# Recognition of Endonuclease V by a Minibinder

The target is Endonuclease V from Trichosporonaceae, a member of a nuclease family known for recognizing deaminated bases.

Target sequence: MPDMTDTHTGPILAIDVQYVDDTGYAAAVLFDTWTASKPLHVFTHVEHNVAEYQPGQFYKRELPPVLALLAASPTPPAVVVIDGFVNLDAAGRPGLGQHLFDALGGKVPIVGVAKNPFRLHGEEGEPEEQGGPGAITRGSSVRPLYVTSAGMSQTTAEELVIGMHGQHRLPTMLKLVDQEARKASKRSAT

The starting minibinder, 88 residues long: MPDYDILLDIRPEKEGGEVVAVNVTVRVRDGDRVTEYPYRYELDPLGNPKLTLAPGVEIPPELADSIEDAMKDARSAIYYYLSQIPRR

Predicted starting complex, target first:
């Protein structure tokens, strides 16, 4: 099967959003290769979501800050990495990453990296299912990261995340974007 | 920040066959010991998510950031069930 893009190089855009009440404090880190130890660009966006929530469309609260960061990126990324899940279970229930992939026309691979697992209970009487496939280990940590993807094979996504810079469970660039989102949310809360 | 071993159990709460809330139980493992912190997501009258901890339950302060991280990782899963709550 042909690759959608050259996902083994860059640029890569890592995105994280911290919500405080109805406001999304989004941060992005652009880096040029999967093994990069330093960013090309770090930037933020504040999304004031005063709009009404609509049933069946709750995921649309998460998309605007992410799309704003993509539009602000100085270079179109070859891959986007999010803090979270592309799909929620083996049945393919969509998470933020799948909705983002669809919103971008299926043209930009999305990788989701989560630190914590969940168990998503189905219909009454159904067996419990583990949410989020794709556990990997990094560094000396015994606690895994959970990798999901769209537009990229699961094996490729796992290998790329394993190879990211850093000696710890969370890669350097993903820790940076998490820190930047948290700083943005705390600075504005004054 | 310590790297706590956290798993979220996410379950829809139903009345008369309709989803009315989402129960999110935070399970924190320390060796063989598991402590549970039961949270509940519901929608306020404007349709915004509101998270509450079960009455009489307190969170050790050292867990607060780690629980917030776990909720953040599970946000899409929680939203999956919140989206099924009918608008009134």
């Amino acid at each position: 099967m042909p690759d959608m893009t050259d996902t083994h190089t860059g640029p890569i855009l890592a995105i994280d959003v911290q919500y405080v009440d109805d406001t999304g404090y989004a941060a992005a880190v652009l880096f040029d290769t999967w093994t990069a130890s330093k960013p090309l660009h770090v930037f933020t966006h504040v999304e004031h979501n005063v709009a009404e929530y609509q049933p069946g469309q709750f995921y649309k609260r998460e998309l605007p800050p992410v799309l704003a960061l993509l539009a602000a990126s100085p270079t179109p990324p070859a891959v986007v990495v999010i803090d979270g899940f592309v799909n929620l279970d083996a049945a393919g229930r969509p998470g933020l990453g799948q909705h983002l992939f669809d919103a971008l026309g299926g043209k930009v691979p999305i990788v989701g990296v989560a630190k914590n697992p969940f168990r998503l209970h189905g219909e009454e009487g159904e067996p419990e299912e583990q949410g989020g496939p794709g556990a990997i280990t990094r560094g000396s940590s015994v606690r895994p990261l959970y990798v999901t993807s769209a537009g990229m094979s699961q094996t490729t996504a796992e290998e790329l995340v394993i190879g990211m810079h850093g000696q710890h469970r969370l890669p350097t660039m993903l820790k940076l974007v998490d820190q930047e989102a948290r700083k943005a949310s705390k600075r504005s809360a004054t | 920040m310590p790297d706590y071993d956290i798993l979220l159990d996410i379950r829809p709460e139903k009345e008369g066959g309709e989803v009315v809330a989402v129960n999110v139980t935070v399970r924190v493992r320390d060796g063989d010991r598991v402590t549970e912190y039961p949270y509940r997501y519901e929608l306020d009258p404007l349709g915004n998510p509101k998270l509450t901890l079960a009455p009489g339950v307190e969170i050790p302060p050292e867990l607060a950031d780690s629980i917030e991280d776990a909720m953040k990782d599970a946000r899409s899963a929680i939203y999956y069930y919140l989206s099924q709550i009918p608008r009134r």

The site has three parts: an exposed strand running from target Phe118 to His121, a cleft lined by Asp16, Asp83 and Lys115, and a loop beginning at Tyr53 and leading to Phe58. The binder pairs its first strand with the target strand and lays a helix across the site. All structures and binding outcomes described here come from computation, not measurement.

## 1. Y4E, I6W and I10M

Introduced into the binder, Y4E, I6W and I10M give a lower predicted affinity. Met10 preserves the strand pairing and the packing on target Phe118 and Leu120, while Trp6 remains peripheral. Position 4 loses its backbone hydrogen bond to target Arg143, and binder Asp3 its salt bridge to target Arg169, so a loosened N-terminus may be responsible.

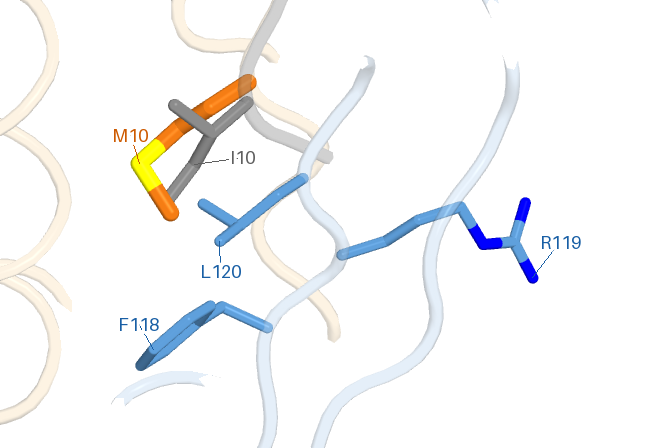
I10M beside target Phe118, Arg119 and Leu120, with the old side chain gray, the new one orange and target residues blue. In every panel, a dashed line is a polar contact in that particular model; the text follows the consensus of the predictions, so the two can differ.

## 2. D9Y, K14R and S76N

The mutant carries D9Y, K14R and S76N; predicted affinity decreases relative to the running best. Arg14 and Asn76 retain their predecessors' polar contacts. Tyr9, however, gives up a salt bridge to target Arg119 and a hydrogen bond to His121, and its packing probably cannot compensate.

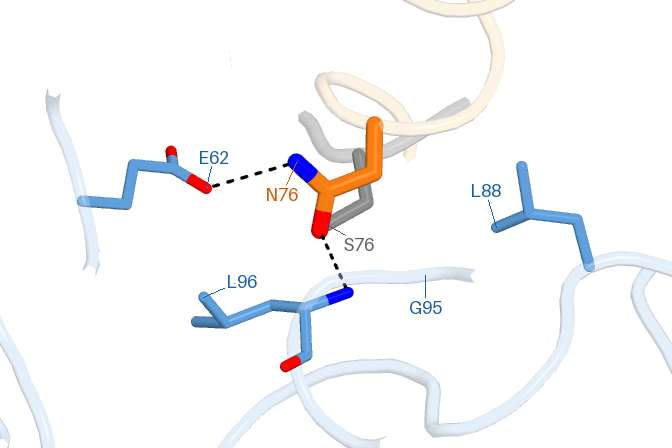
S76N with target Glu62, Leu88, Gly95 and Leu96.

## 3. Y81L

Due to Y81L, the modelled interaction is reinforced, and this mutant becomes the running best. Leucine forfeits the tyrosine's hydrogen bond to the backbone of target His121 but still rests on Leu120. Binder Ala77 now reaches Leu120 too, and binder Pro12 meets target His121. The smaller side chain seems to let the surfaces settle together, outweighing a lost salt bridge between binder Lys14 and target Glu123.

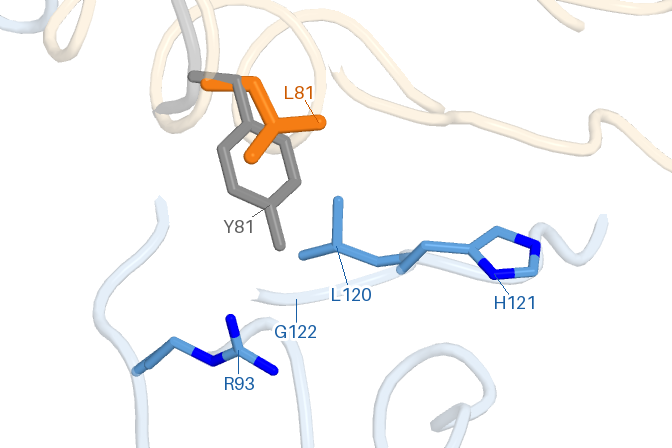
Y81L with target Arg93, Leu120, His121 and Gly122.

## 4. D65E

The D65E form of the binder is predicted to grip the target about as tightly, and is not retained. The longer acid forms a salt bridge with target Arg182, which aspartate only grazed. Such pairs at an interface's rim often yield little, since water already solvates both charges.

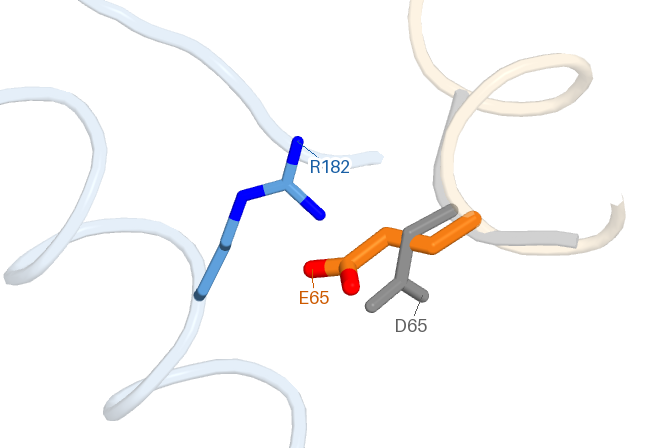
D65E and target Arg182.

## 5. P49I

With P49I, computed affinity is essentially conserved, and the running best stands. Isoleucine covers target Phe58 as proline did, although both it and binder Asn48 lose touch with target Arg61. Those contacts appear dispensable.

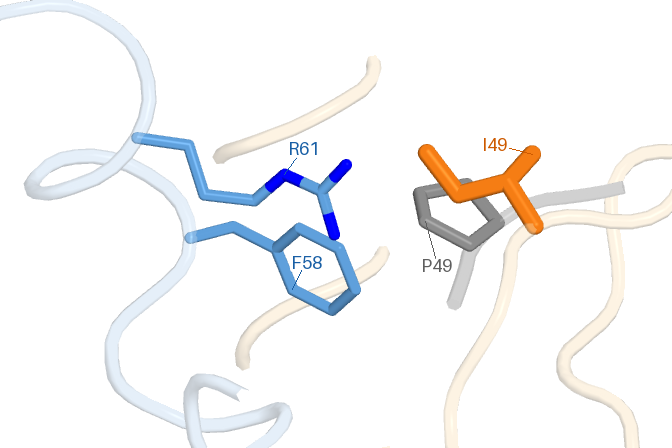
P49I with target Phe58 and Arg61.

## 6. R11I, K72V and A74D

This mutant combines R11I, K72V and A74D; predicted affinity falls far below the running best. Valine abandons the salt bridges from Lys72 to target Asp16, Asp83 and Asp178, and Ile11 cannot hydrogen-bond to target His121. Asp74 trades alanine's nonpolar contact with target Phe118 for polar ones with Asn116 and Arg119, and the whole binder shifts. Both an uncompensated acidic cleft and a charge beside Phe118 are plausible causes.

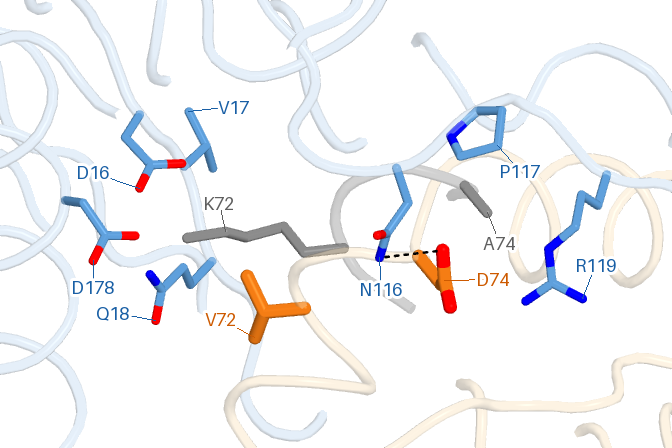
K72V and A74D amid target residues including Asp16, Asn116, Arg119 and Asp178.

## 7. R11K, D65G and K72H

Together, R11K, D65G and K72H undermine the predicted interaction. His72 hydrogen-bonds to target Asp16 and Asp83, but a mostly neutral imidazole is probably a poor substitute for lysine's charge. Lys11 also loses the hydrogen bond to target His121, and Gly65, which makes no lasting contact, may destabilize the binder's helix.

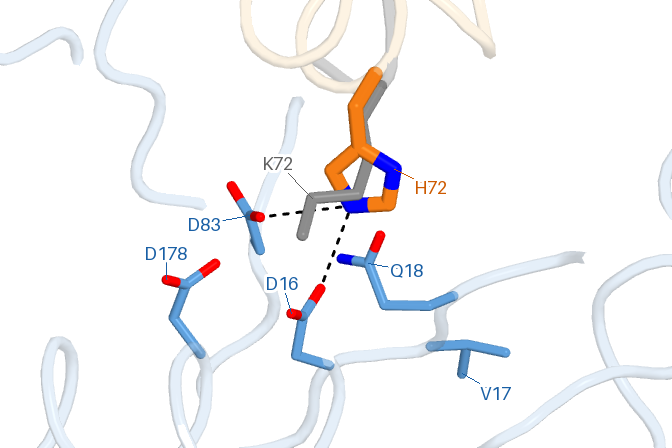
K72H with target Asp16, Val17, Gln18, Asp83 and Asp178.

## 8. L8V, A77L and L82K

The L8V, A77L and L82K form is expected to grip the target far less tightly. Val8 maintains the strand pairing, and Leu77 touches the same target residues as alanine: Leu88, Phe118 and Leu120. Lys82 gives up leucine's packing on target Phe58, as does binder Leu43. That loss, or crowding at position 77, may contribute, although the contacts do not fully explain so large a drop.

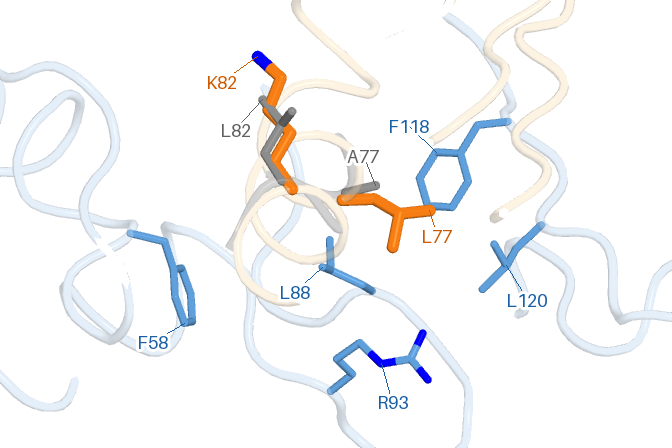
A77L and L82K with target Phe58, Leu88, Arg93, Phe118 and Leu120.

## 9. M1S, R27I and Y79D

Introduced together, M1S, R27I and Y79D improve predicted affinity, and all three are carried forward. Tyr79 lay against target Phe58, Arg61 and Glu62. Asp79 instead hydrogen-bonds to target Tyr53 and the backbone of Gly56, Gln57 and Phe58, as suits a carboxylate facing a loop's amide groups. Binder Leu43 and Pro49 move to target Pro55 and Tyr53, respectively.

Ile27 removes a positive charge near target Arg119, while position 1 stays out of contact. The new loop bonds and the relieved repulsion could each account for the gain.

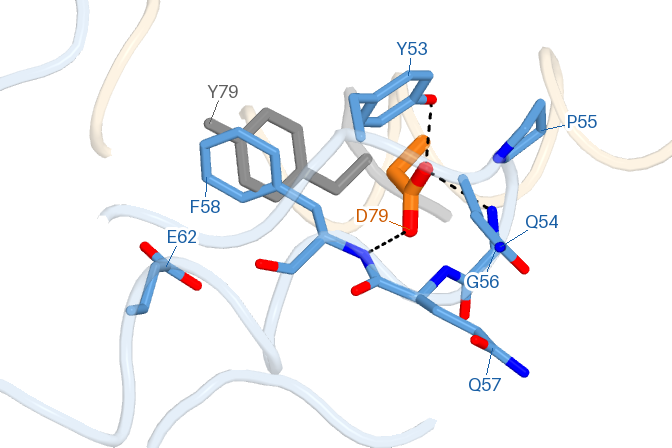
Y79D with the target segment from Tyr53 to Phe58, and Glu62.

## 10. D3R, L7D and P49A

The binder receives D3R, L7D and P49A; computed affinity decreases relative to the running best. Reversing the charge at position 3 removes salt bridges to target Arg143 and Arg169. Asp7 pairs with target Arg119 but surrenders leucine's packing on Phe118. These losses apparently outweigh the gains, which include a backbone hydrogen bond between Ala49 and target Tyr53.

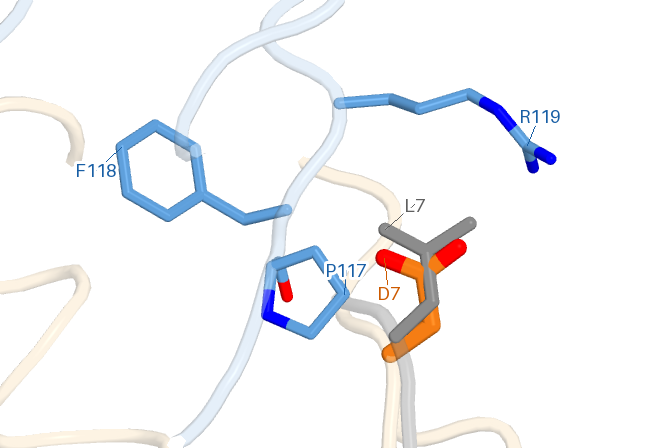
L7D with target Pro117, Phe118 and Arg119.

## 11. D73Q

D73Q leaves the modelled interaction largely undisturbed and is not adopted. Glutamine replaces an unfavorable approach to target Asp83 with a hydrogen bond, and still bonds to the backbone of Lys115 and Asn116. It loses the contact with the Asn116 side chain, which may cancel the benefit.

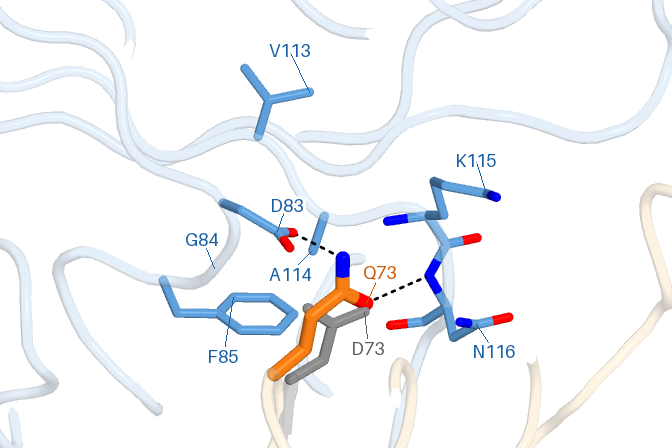
D73Q among target residues including Asp83, Ala114, Lys115 and Asn116.

## 12. L7Y, D73A and Y80F

The L7Y, D73A and Y80F form is predicted to hold the target less tightly. Tyr7 retains leucine's packing and hydrogen-bonds to target Arg119, but binder Asp9 loses its salt bridge there. Phe80 lacks the hydroxyl that bonded to target Arg93. Ala73, unlike aspartate or glutamine, cannot engage the backbone of target Lys115 and Asn116, making it a likely contributor.

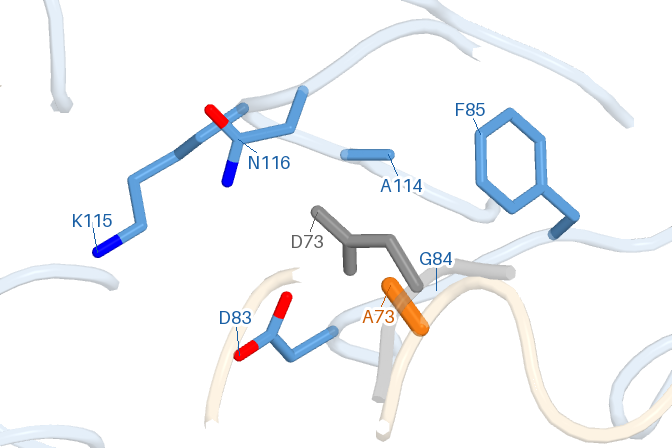
D73A among target residues including Asp83, Phe85, Lys115 and Asn116.

## 13. L7Q, R11Q and D69W

With L7Q, R11Q and D69W, predicted affinity is compromised. Gln7 withdraws from target Phe118 and Arg119, and Gln11 loses the hydrogen bond to His121. Trp69 packs broadly but sacrifices salt bridges to target Lys115 and Arg182. An indole is presumably a poor match for so charged a surface, though any of the changes could matter.

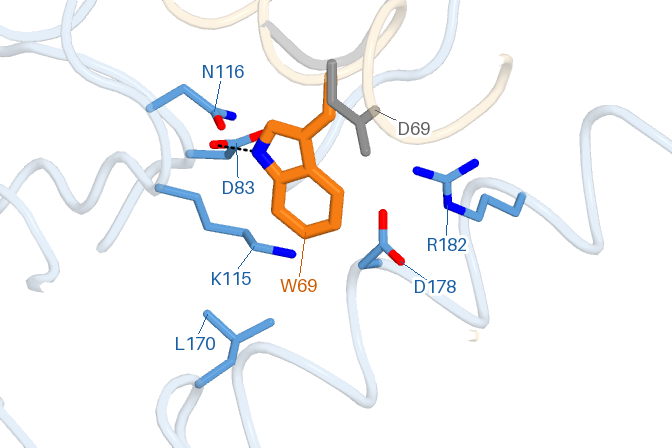
D69W among target residues including Asp83, Lys115, Asp178 and Arg182.

## 14. S76D

The mutant carries S76D; computed affinity roughly matches the running best, which is kept. Aspartate preserves serine's contact with target Leu88, adds packing on Gly95 and hydrogen-bonds to the Leu96 backbone. Its charge also lies near target Glu62, and the effects may offset one another.

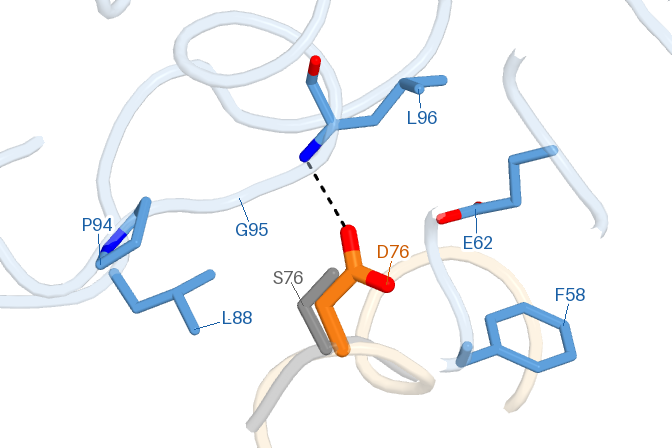
S76D among target residues including Glu62, Leu88, Gly95 and Leu96.

## 15. D9H, A77F and L82Y

Due to D9H, A77F and L82Y, the predicted interaction is weakened. His9 keeps a hydrogen bond to target His121 but loses the salt bridge to Arg119. Phe77 extends to target Leu88, and Tyr82 to Tyr53 and Pro55. Yet binder Ile10, Pro12 and Leu43 all lose packing, suggesting that the larger rings prop the surfaces apart.

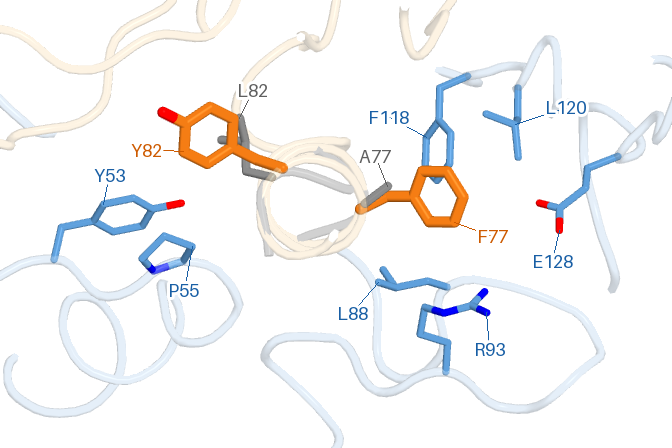
A77F and L82Y among target residues including Tyr53, Pro55, Leu88, Phe118 and Leu120.

## 16. D9W, G47I and A74N

The D9W, G47I and A74N form is expected to grip the target much less tightly. Trp9 lies on target Arg119 without aspartate's salt bridge or its hydrogen bond to His121, and Ile47 has no lasting contact. Asn74 still touches target Phe118 and bonds to the Asn116 backbone, but binder Asp69 and Asp73 lose contacts with target Lys115 and Ala114, respectively. As in mutant 6, a larger, polar residue at position 74 may unseat the helix.

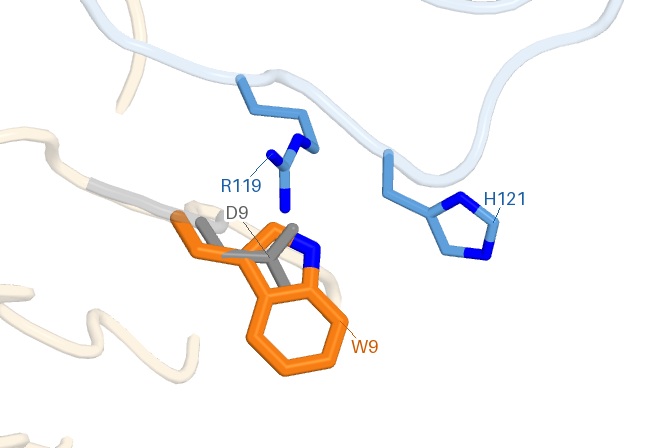
D9W with target Arg119 and His121.

## 17. G47V

Introduced alone, G47V gives a predicted affinity that is about conserved, and the running best stands. Glycine only brushed target Tyr53 and Pro55, and valine makes no persistent contact. This tolerance suggests that the drop in mutant 16 arose mainly at positions 9 or 74.

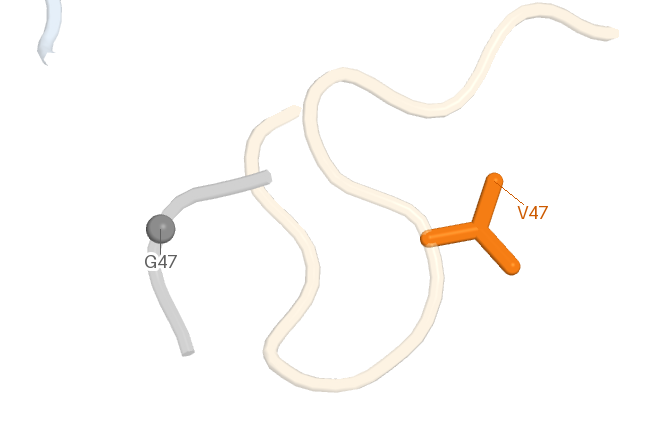
G47V, with the old binder laid onto the new pose and no target residue close enough to be drawn.

## What the target asks of a binder

The best design overall is mutant 9, which differs from the start by M1S, R27I, Y79D and Y81L. It has a confidently modelled interface and is predicted to bind better than the starting design.

Final sequence: SPDYDILLDIRPEKEGGEVVAVNVTVIVRDGDRVTEYPYRYELDPLGNPKLTLAPGVEIPPELADSIEDAMKDARSAIDYLLSQIPRR

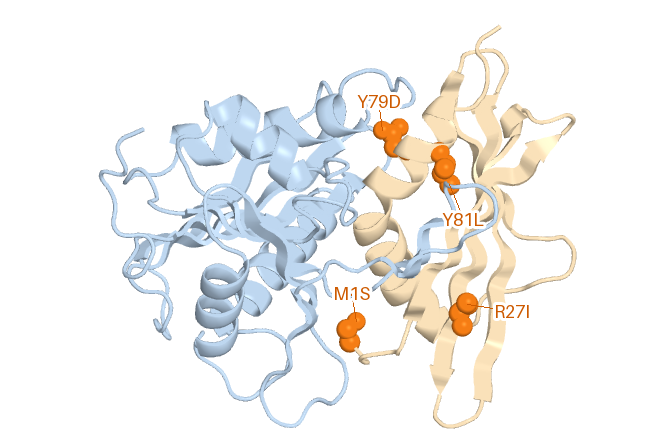
The final complex, with the target pale blue, the binder pale orange and side chains that differ from the start as orange spheres.

The predictions favor a binder strand paired through Leu8 and Ile10 with the backbone of target Pro117, Arg119 and His121. Around target Phe118 and Leu120, they favor nonpolar side chains: binder Leu7 and Ile10, small alanines at 74 and 77, and leucine over tyrosine at 81. Of these preferences, only the last rests on an isolated change.

Elsewhere they favor complementary charges: binder Asp3 against target Arg143 and Arg169, Asp9 against Arg119, Asp69 against Lys115 and Arg182, and Lys72 against Asp16 and Asp83. Target backbone groups are well served by aspartate or glutamine at binder position 73 and, apparently, by aspartate at 79. Binder Arg11 and Tyr80 supply hydrogen bonds to target His121 and Arg93.

The predictions argue against removing those salt bridges, enlarging the alanines or placing polar groups against target Phe118, and perhaps against a positive charge near Arg119. Binder positions 47, 49, 65 and 76 tolerate the single changes tried, but extra contacts at 65 and 76 bring no clear predicted gain.